# Editing an antibody Fv against a DUF503 protein

The target is a DUF503 domain-containing protein from Thermotogota: MNIGVVNLRVRLFGVRSLKEKRGILRRLMNDLRKKYNISISEVGAHDSKNFFEIGIAMVNTDKAFIEKVFDAIIDYLELYPGMEVEEAEREVW

The starting antibody Fv, numbered sequentially along each chain, is: VH: QVQLVQSGAEVKKPGSSVKVSCKASGYTSKGDTINWVRQAPGQGLEYLGIINPNRGSTNYNEKFKGRVTITADKSTSTAYMELSSLRSEDTAVYYCARNYFVNGIYVDGLGVWGQGTMVTVSS VL: DVVMTQSPLSLPVTLGQPASISCRSSQSLVDSDGYIYLYWFQQRPGQSPRRLIYQGSYRDSGVPDRFSGSGSGTDFTLKISRVEAEDVGVYYCMQGRELIPTFGQGTKLEIK

Here is the predicted structure of the unmutated complex.
């Protein structure tokens, strides 16, 4: 059994309020939960309209598969309108 | 003034490849993306794929996965779309498009388009 | 994939009369806080597409106020209150809810 975690800090452009950020983040996390077998939560920057931080965890028998899922999630965020991934810290064991 | 300027028209034979360039001028940011859309003569708009030129992340319409490759050179603010194994059905105008800020507000939904590049595939 | 269906596909209109174009999506384009991921484009003959409306109802800069967008959920409408000769072209809706957007088939607006 392998366990993967990744912490992501993401910058948002053009967001006008915390309510707007919360809506974007809620939809993003729901979409990722539907697409991937992961646990995901906002873990920081709760009071910022310009940033969010998310933590993601998954288990799998294939370490390389966990790495591919995390890569796919990061790529998705990099292509999401008005987002820039500033920091990504991952560990798979 | 934000512009996307594309390379000129091309005539290609079936089975060959074409590479269209799209140079962005004006404002660019690390979170910007370049999108590729085509339009066959008399037909509607069809999305090909997207790149973040700064990070190199890409995603492709499944219909074209395996034949389309999108790349970028951030030092020249230029994105490229290459379509391989060309068929007559690939005859189209190829557009690049991007999001942009309007009065300091980021506005998604492809507000800026290049002039288009006609690619003709014929024997 | 989100399927976008436009009607009508051909729209002959008398100069000065209103026009209305419908767009339906196979999935909701409205998120829980009211954001609308629906966009309208105009393509005049021989030109690149030009965005008219973003996020369901907001006009882009330089778009005349005779153009308006409305709708929610899966049903959206572009209206032109008084059609002018310069409005001839093809109109497309687009969804931006997913990473890969999809377009409607287009509605060709012509002056009778």
């Amino acid at each position: 059994m392998n366990i993967g975690v990744v912490n992501l800090r993401v910058r948002l452009f053009g967001v006008r309020s915390l309510k707007e950020k919360r809506g974007i983040l809620r939809r993003l996390m729901n979409d990722l939960r539907k697409k991937y077998n992961i646990s995901i939560s906002e873990v920081g920057a709760h009071d910022s309209k310009n940033f969010f931080e998310i933590g993601i965890a998954m288990v799998n028998t294939d370490k390389a598969f966990i790495e591919k899922v995390f890569d796919a999630i990061i790529d998705y965020l990099e292509l999401y309108p008005g987002m820039e991934v500033e920091e990504a810290e991952r560990e798979v064991w | 003034q934000v512009q996307l300027v594309q390379s000129g028209a091309e005539v290609k034979k079936p089975g060959s490849s074409v590479k269209v360039s799209c140079k962005a001028s004006g404002y660019t940011s690390k979170g910007d993306t370049i999108n590729w859309v085509r339009q066959a003569p008399g037909q509607g708009l069809e999305y090909l794929g997207i790149i973040n030129p700064n990070r190199g992340s890409t995603n492709y319409n499944e219909k074209f996965k395996g034949r389309v490759t999108i790349t970028a050179d951030k030092s020249t603010s230029t994105a490229y779309m290459e379509l391989s194994s060309l068929r007559s059905e690939d005859t189209a105008v190829y557009y690049c498009a991007r999001n942009y800020f309007v009065n300091g507000i980021y506005v998604d939904g492809l507000g800026v388009w290049g002039q288009g590049t006609m690619v003709t595939v014929s024997s | 994939d989100v399927v976008m269906t436009q009607s009508p596909l051909s729209l002959p209109v008398t100069l000065g009369q209103p026009a209305s174009i419908s767009c339906r999506s196979s999935q909701s384009l409205v998120d829980s806080d009211g954001y609308i991921y629906l966009y309208w484009f105009q393509q005049r003959p021989g030109q690149s597409p030009r965005r008219l409306i973003y996020q369901g109802s907001y006009r882009d800069s330089g778009v005349p106020d005779r153009f308006s967008g409305s709708g929610s959920g899966t049903d959206f409408t572009l209206k032109i209150s008084r059609v002018e000769a310069e409005d001839v072209g093809v109109y497309y809706c687009m969804q931006g809810r997913e990473l890969i957007p999809t377009f409607g088939q287009g509605t060709k607006l012509e002056i009778k």

All structures and binding outcomes here are computational predictions, and none has been measured.

## 1. Heavy-chain G31T/T33A

Heavy-chain Gly31 grazes target Phe13 and Met83, while Thr33 rests against target Leu79. What does G31T/T33A do?

The candidate ranks lower, so the starting Fv remains the working design. Thr31 reaches target Phe13 and Glu84, but Ala33 loses Leu79, and salt bridges to target Glu78 and Asp31 disappear. These losses may outweigh the gains, though neither edit can be singled out.

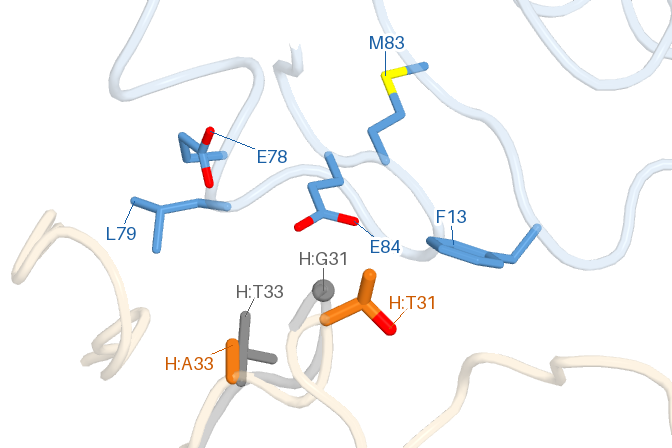
Heavy-chain G31T/T33A near target Phe13, Leu79 and Glu84, with old side chains gray, new ones orange and target residues blue. Each close-up shows one of several predicted models, with close polar atoms joined by dashes; the discussion ignores those that don't recur across predictions.

## 2. Heavy-chain R55K/S57A

Heavy-chain Arg55 forms a salt bridge with target Glu78 and a hydrogen bond to the target's Val85 backbone. Heavy-chain Ser57 hydrogen-bonds to target Asp75 and touches Leu79. How does R55K/S57A fare?

Predicted affinity falls. Lys55 keeps the salt bridge and Ala57 keeps the packing, but neither preserves its predecessor's hydrogen bond, and either loss could contribute.

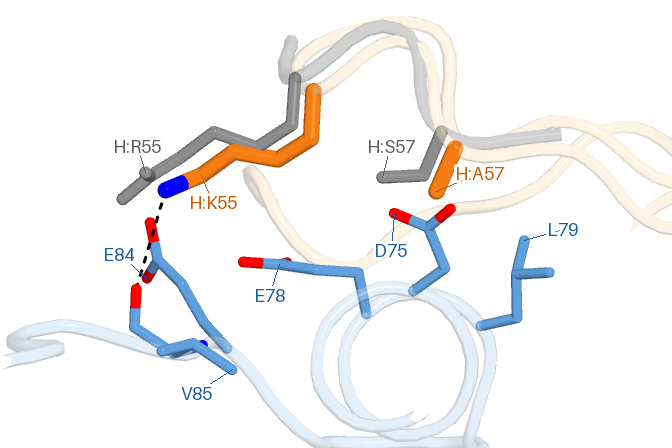
Heavy-chain R55K/S57A beside target Asp75, Glu78, Leu79 and Val85.

## 3. Heavy-chain T58F/G109Y

Heavy-chain Thr58 only brushes target Leu79, and heavy-chain Gly109 has no consistent target contact. What follows from T58F/G109Y?

The candidate ranks far lower and cannot be placed reliably on the target. Large rings might distort the binding loops, but there are no dependable contacts to confirm this.

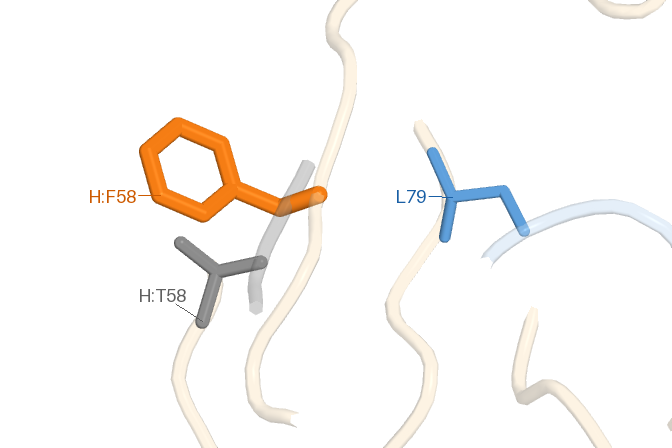
Heavy-chain T58F next to target Leu79.

## 4. Heavy-chain R55K

Heavy-chain Arg55 links target Glu78 and the Val85 backbone. What does R55K do alone?

This candidate is expected to be a weaker binder. Lys55 lies against target Glu78 and Glu84 with neither the salt bridge nor the backbone bond. Positive charge seems insufficient here: arginine's longer, forked side chain can probably engage both partners at once.

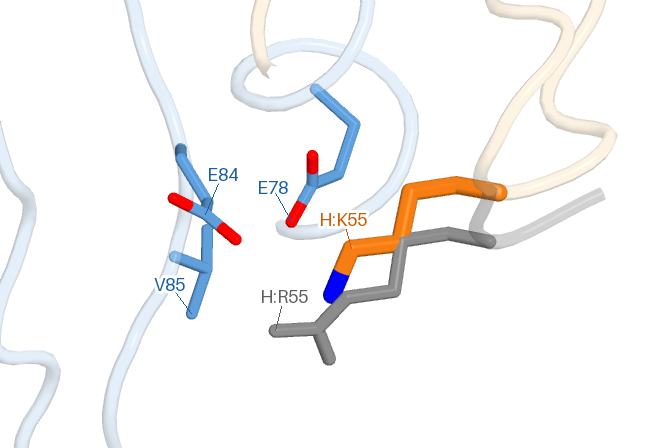
Heavy-chain R55K with target Glu78, Glu84 and Val85.

## 5. Heavy-chain Y106H

Heavy-chain Tyr106 nestles against target Phe13, Pro81 and Gly82. How does Y106H compare?

Predicted affinity decreases. Of those partners, His106 retains only Pro81, suggesting that a smaller, more polar ring covers this largely nonpolar patch less well.

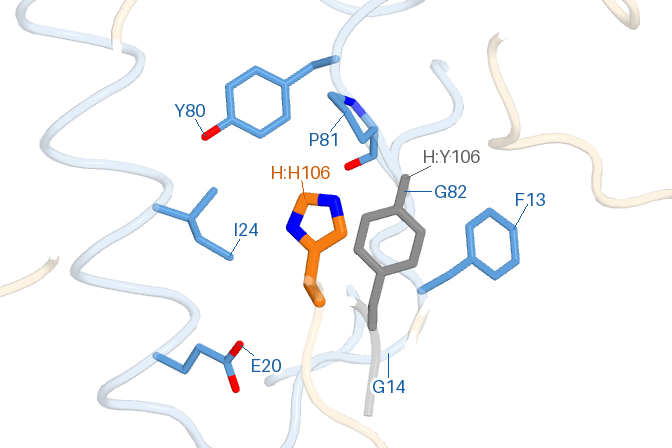
Heavy-chain Y106H near target Phe13, Pro81 and Gly82, with the old binder overlaid on the new pose.

## 6. Heavy-chain I50V and light-chain Y37D

Heavy-chain Ile50 contacts target Leu79, while light-chain Tyr37 lies against target Arg27 and hydrogen-bonds to it. What happens with I50V/Y37D?

Predicted affinity falls sharply, and the modelled binding arrangement becomes uncertain. Aspartate could in principle pair with arginine, but both edits remove packing surface, which may matter more.

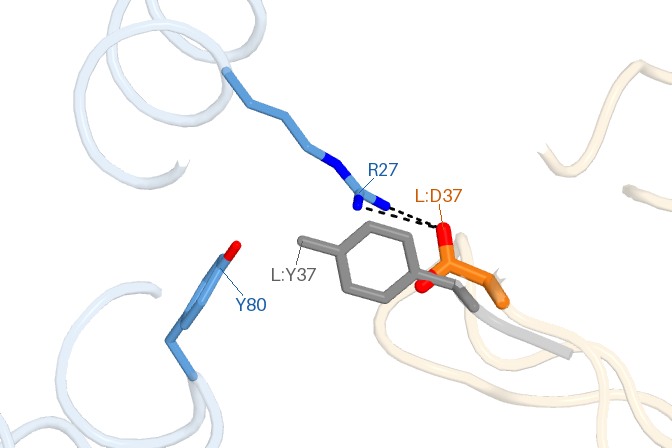
Light-chain Y37D beside target Arg27 and Tyr80.

## 7. Heavy-chain G31I/S57A/V102Y

In the heavy chain, Gly31 skims target Phe13 and Met83, Ser57 contacts target Asp75 and Leu79, and Val102 has no regular target partner. Where does G31I/S57A/V102Y rank?

It ranks higher and becomes the working design. Ile31 meets target Phe13 and Glu84, and heavy-chain Lys30 gains a salt bridge to that glutamate. Ala57 keeps its packing without the hydrogen bond, while Tyr102 remains unengaged. The new contacts offer a plausible explanation, although no edit is isolated.

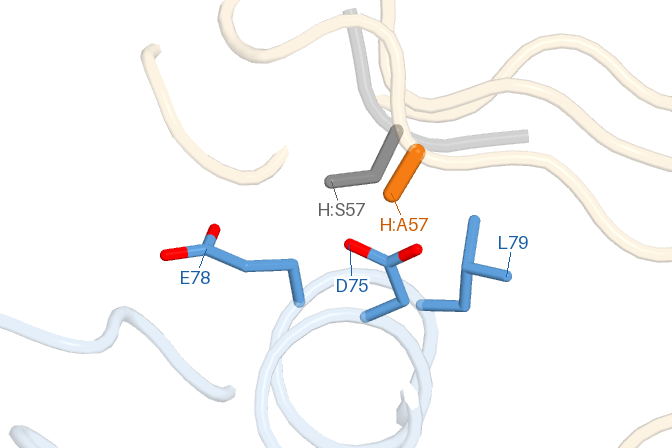
Heavy-chain S57A with target Asp75, Glu78 and Leu79.

## 8. Heavy-chain A57V and light-chain Y35H

Heavy-chain Ala57 sits against target Asp75 and Leu79, and light-chain Tyr35 just reaches target Glu20. What is the effect of A57V/Y35H?

Predicted affinity rises, and both edits carry forward. Each new residue keeps the same partners, while heavy-chain Ile31 loses target Glu84. Valine may fill the space beside target Leu79 more fully, but the contacts do not settle the cause.

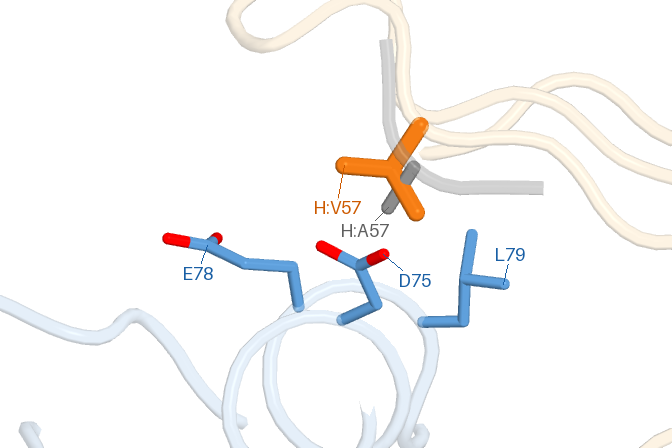
Heavy-chain A57V beside target Asp75, Glu78 and Leu79.

## 9. Light-chain Y37F

Light-chain Tyr37 offers target Arg27 both packing and a hydrogen bond. What happens when Y37F removes its hydroxyl?

The candidate is expected to be a stronger binder and becomes the working design. Phe37 still lies against the arginine without the hydrogen bond. The ring therefore appears to be the useful part, consistent with the steep fall when Y37D accompanies I50V.

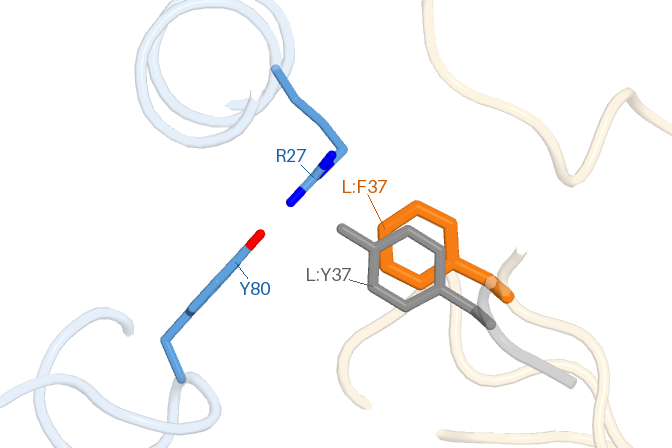
Light-chain Y37F with target Arg27 and Tyr80.

## 10. Light-chain D33E/L99I

Light-chain Asp33 forms a salt bridge with target Arg26 and a hydrogen bond to the target's Gly23 backbone. Light-chain Leu99 touches target Tyr76 and Leu79. How does D33E/L99I fare?

Predicted affinity is essentially unchanged, and the working design stays. Glu33 keeps the bridge and trades the hydrogen bond for packing, while Ile99 keeps leucine's partners. Preserving charge and hydrophobicity seems sufficient for this pair.

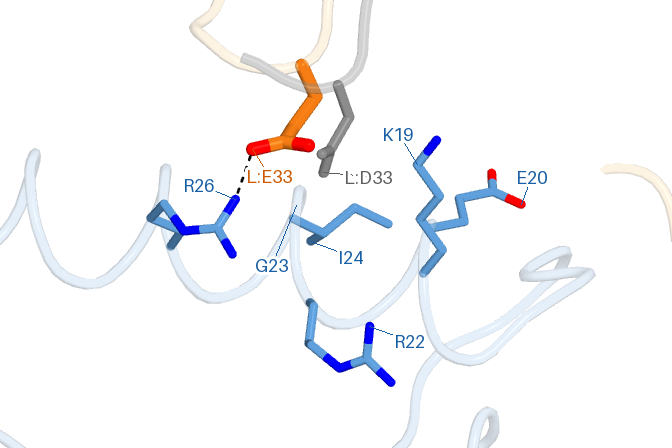
Light-chain D33E near target Gly23 and Arg26.

## 11. Heavy-chain I31W/N52I/D108I

In the heavy chain, Ile31 touches target Phe13 and Gly82, Asn52 hydrogen-bonds to the target's Glu78 backbone, and Asp108 meets target Pro81. What does I31W/N52I/D108I do?

It ranks far lower, leaving no trustworthy model of the complex. Isoleucine's side chain cannot replace asparagine's hydrogen bond, and tryptophan may be too bulky, but any of the edits could be responsible.

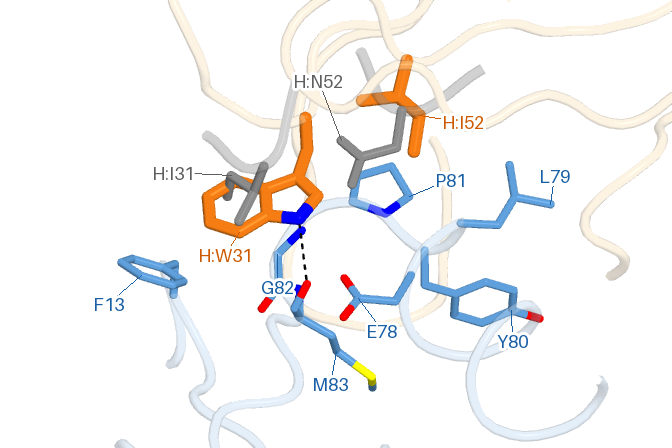
Heavy-chain I31W/N52I near target Phe13, Glu78 and Gly82.

## 12. Heavy-chain N52Y

Heavy-chain Asn52 hydrogen-bonds to the backbone of target Glu78. How does N52Y compare?

Predicted affinity decreases. Tyr52 touches target Glu78 and hydrogen-bonds to Glu84, but the backbone bond is gone, as is the salt bridge from heavy-chain Lys30 to target Glu84. The larger residue seems to gain its contacts at the expense of more useful ones.

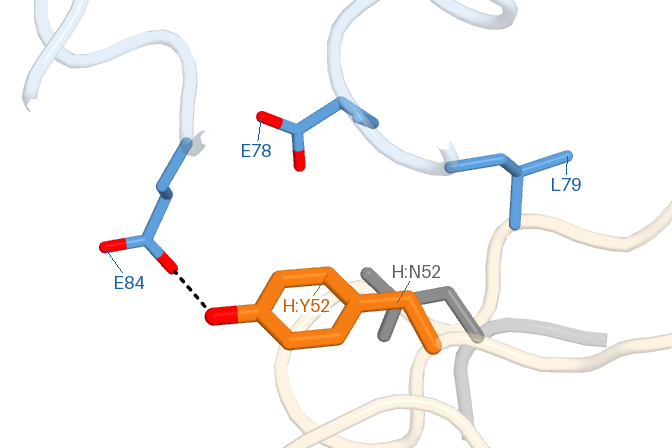
Heavy-chain N52Y with target Glu78, Leu79 and Glu84.

## 13. Heavy-chain F101S and light-chain H35Y

Heavy-chain Phe101 leans on target Phe13, and light-chain His35 now grazes target Arg27. What comes of F101S/H35Y?

Predicted affinity increases, and both edits enter the working design. Ser101 has no lasting target contact, and the restored Tyr35 stays marginal. Elsewhere in the heavy chain, Tyr106 gains a hydrogen bond to the target's Gly82 backbone, Thr33 meets target Leu79, and Lys30 replaces Ile31 against target Phe13. The benefit may thus be indirect, arising as neighboring residues resettle.

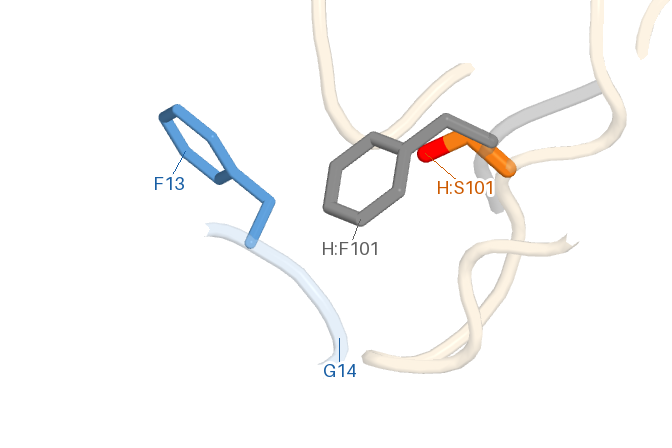
Heavy-chain F101S beside target Phe13 and Gly14.

## 14. Heavy-chain G104L

Heavy-chain Gly104 makes only glancing contact with target Gly14. What does G104L do?

The candidate is expected to be a much weaker binder. Leu104 is just as marginal, so the contacts do not explain the drop. One possibility is that the loop carrying heavy-chain Tyr106 needs a backbone shape that glycine adopts more easily.

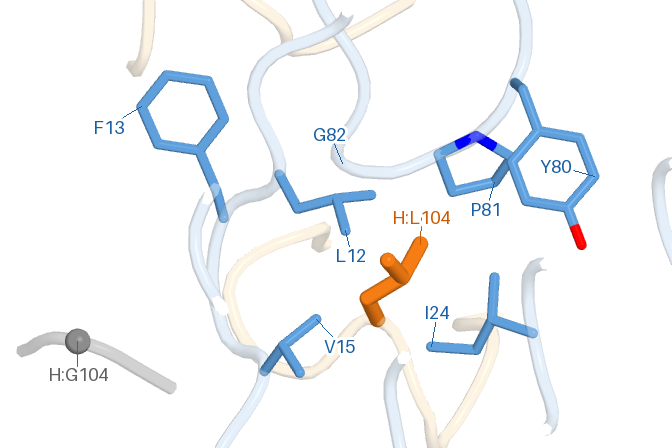
Heavy-chain G104L near target Phe13, Val15 and Pro81, with the old binder overlaid on the new pose.

## 15. Heavy-chain N52Y/Y106S

Heavy-chain Asn52 and Tyr106 hydrogen-bond to the target backbone at Glu78 and Gly82, respectively, and the tyrosine also covers target Phe13 and Pro81. Where does N52Y/Y106S rank?

It ranks far lower, and its position on the target is unresolved. N52Y alone is already unfavorable in an earlier working design, and removing the Tyr106 ring probably compounds the loss.

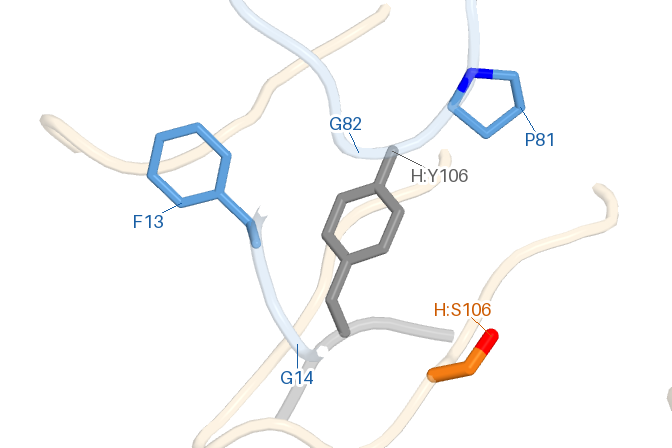
Heavy-chain Y106S near target Phe13, Pro81 and Gly82, with the candidate overlaid on the earlier design's pose.

## 16. Heavy-chain I50M/D108Y

Heavy-chain Ile50 and Asp108 touch target Leu79 and Pro81, respectively. What follows from I50M/D108Y?

Predicted affinity falls steeply, and no dependable binding geometry emerges. Longer side chains might crowd this stretch of the target, though the effects of the edits cannot be separated.

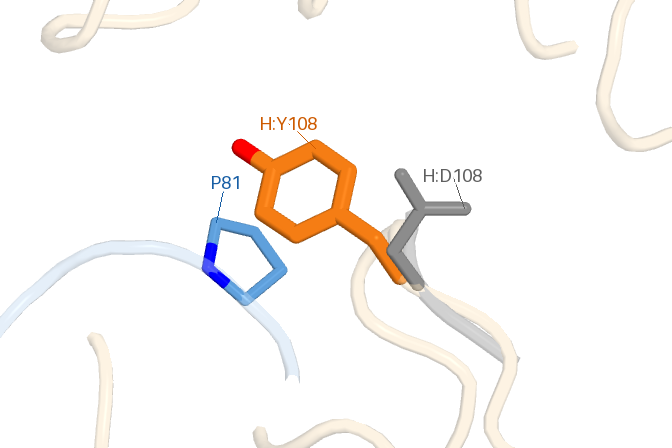
Heavy-chain D108Y beside target Pro81, with the candidate overlaid on the earlier design's pose.

## 17. Heavy-chain N52S/R55Y

Heavy-chain Asn52 holds the backbone of target Glu78, while heavy-chain Arg55 engages that glutamate's side chain and the target's Val85 backbone. How does N52S/R55Y fare?

Predicted affinity decreases greatly. Ser52 scarcely reaches target Glu78 and Leu79, and Tyr55 merely rests against the glutamate. Losing the salt bridge together with the backbone hydrogen bonds is the likely cause.

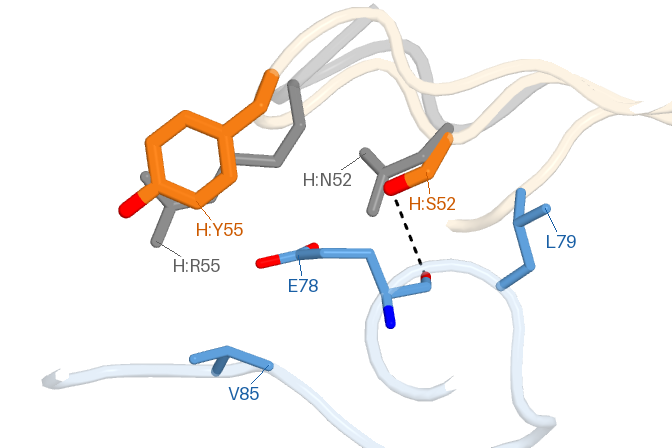
Heavy-chain N52S/R55Y with target Glu78, Leu79 and Val85.

## The final design and what the predictions favor

Candidate 13 is the best overall and ranks far higher than the start. It carries heavy-chain G31I/S57V/F101S/V102Y and light-chain Y37F.

Its sequence is: VH: QVQLVQSGAEVKKPGSSVKVSCKASGYTSKIDTINWVRQAPGQGLEYLGIINPNRGVTNYNEKFKGRVTITADKSTSTAYMELSSLRSEDTAVYYCARNYSYNGIYVDGLGVWGQGTMVTVSS VL: DVVMTQSPLSLPVTLGQPASISCRSSQSLVDSDGYIFLYWFQQRPGQSPRRLIYQGSYRDSGVPDRFSGSGSGTDFTLKISRVEAEDVGVYYCMQGRELIPTFGQGTKLEIK

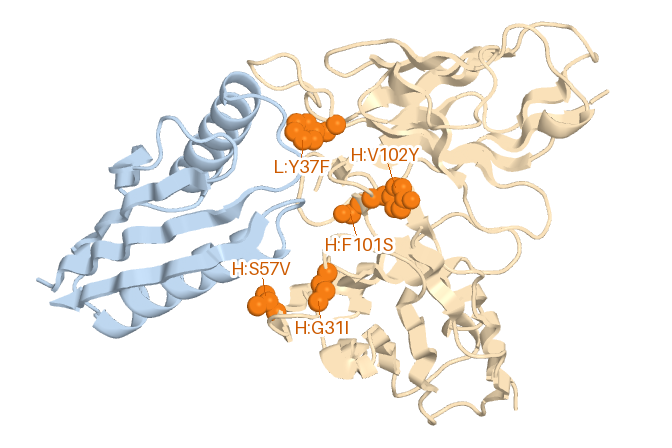
The final complex, with the target pale blue, the binder pale orange and side chains that differ from the start as orange spheres.

Around target Glu78 and Val85, the predictions favor precise polar contacts from heavy-chain Asn52 and Arg55. At target Phe13, Pro81 and Gly82, they favor a large aromatic side chain, heavy-chain Tyr106, with heavy-chain Asp108 also against the proline. Target Leu79 appears to suit modest, mostly nonpolar neighbors: heavy-chain Thr33, Ile50 and Val57, and light-chain Leu99.

On the light chain, the favored design pairs acidic residues at 31 and 33 with target Arg27 and Arg26, and Arg97 with target Asp31. Against target Arg27, a plain phenyl ring at light-chain 37 is preferred to tyrosine.

The predictions argue against replacing heavy-chain Asn52, Arg55 or Gly104, or shrinking Tyr106. Combinations that alter heavy-chain Ile50 or Asp108, put rings at heavy-chain 58 and 109, or remove the ring at light-chain 37 also rank far lower, although those edits are never tested alone.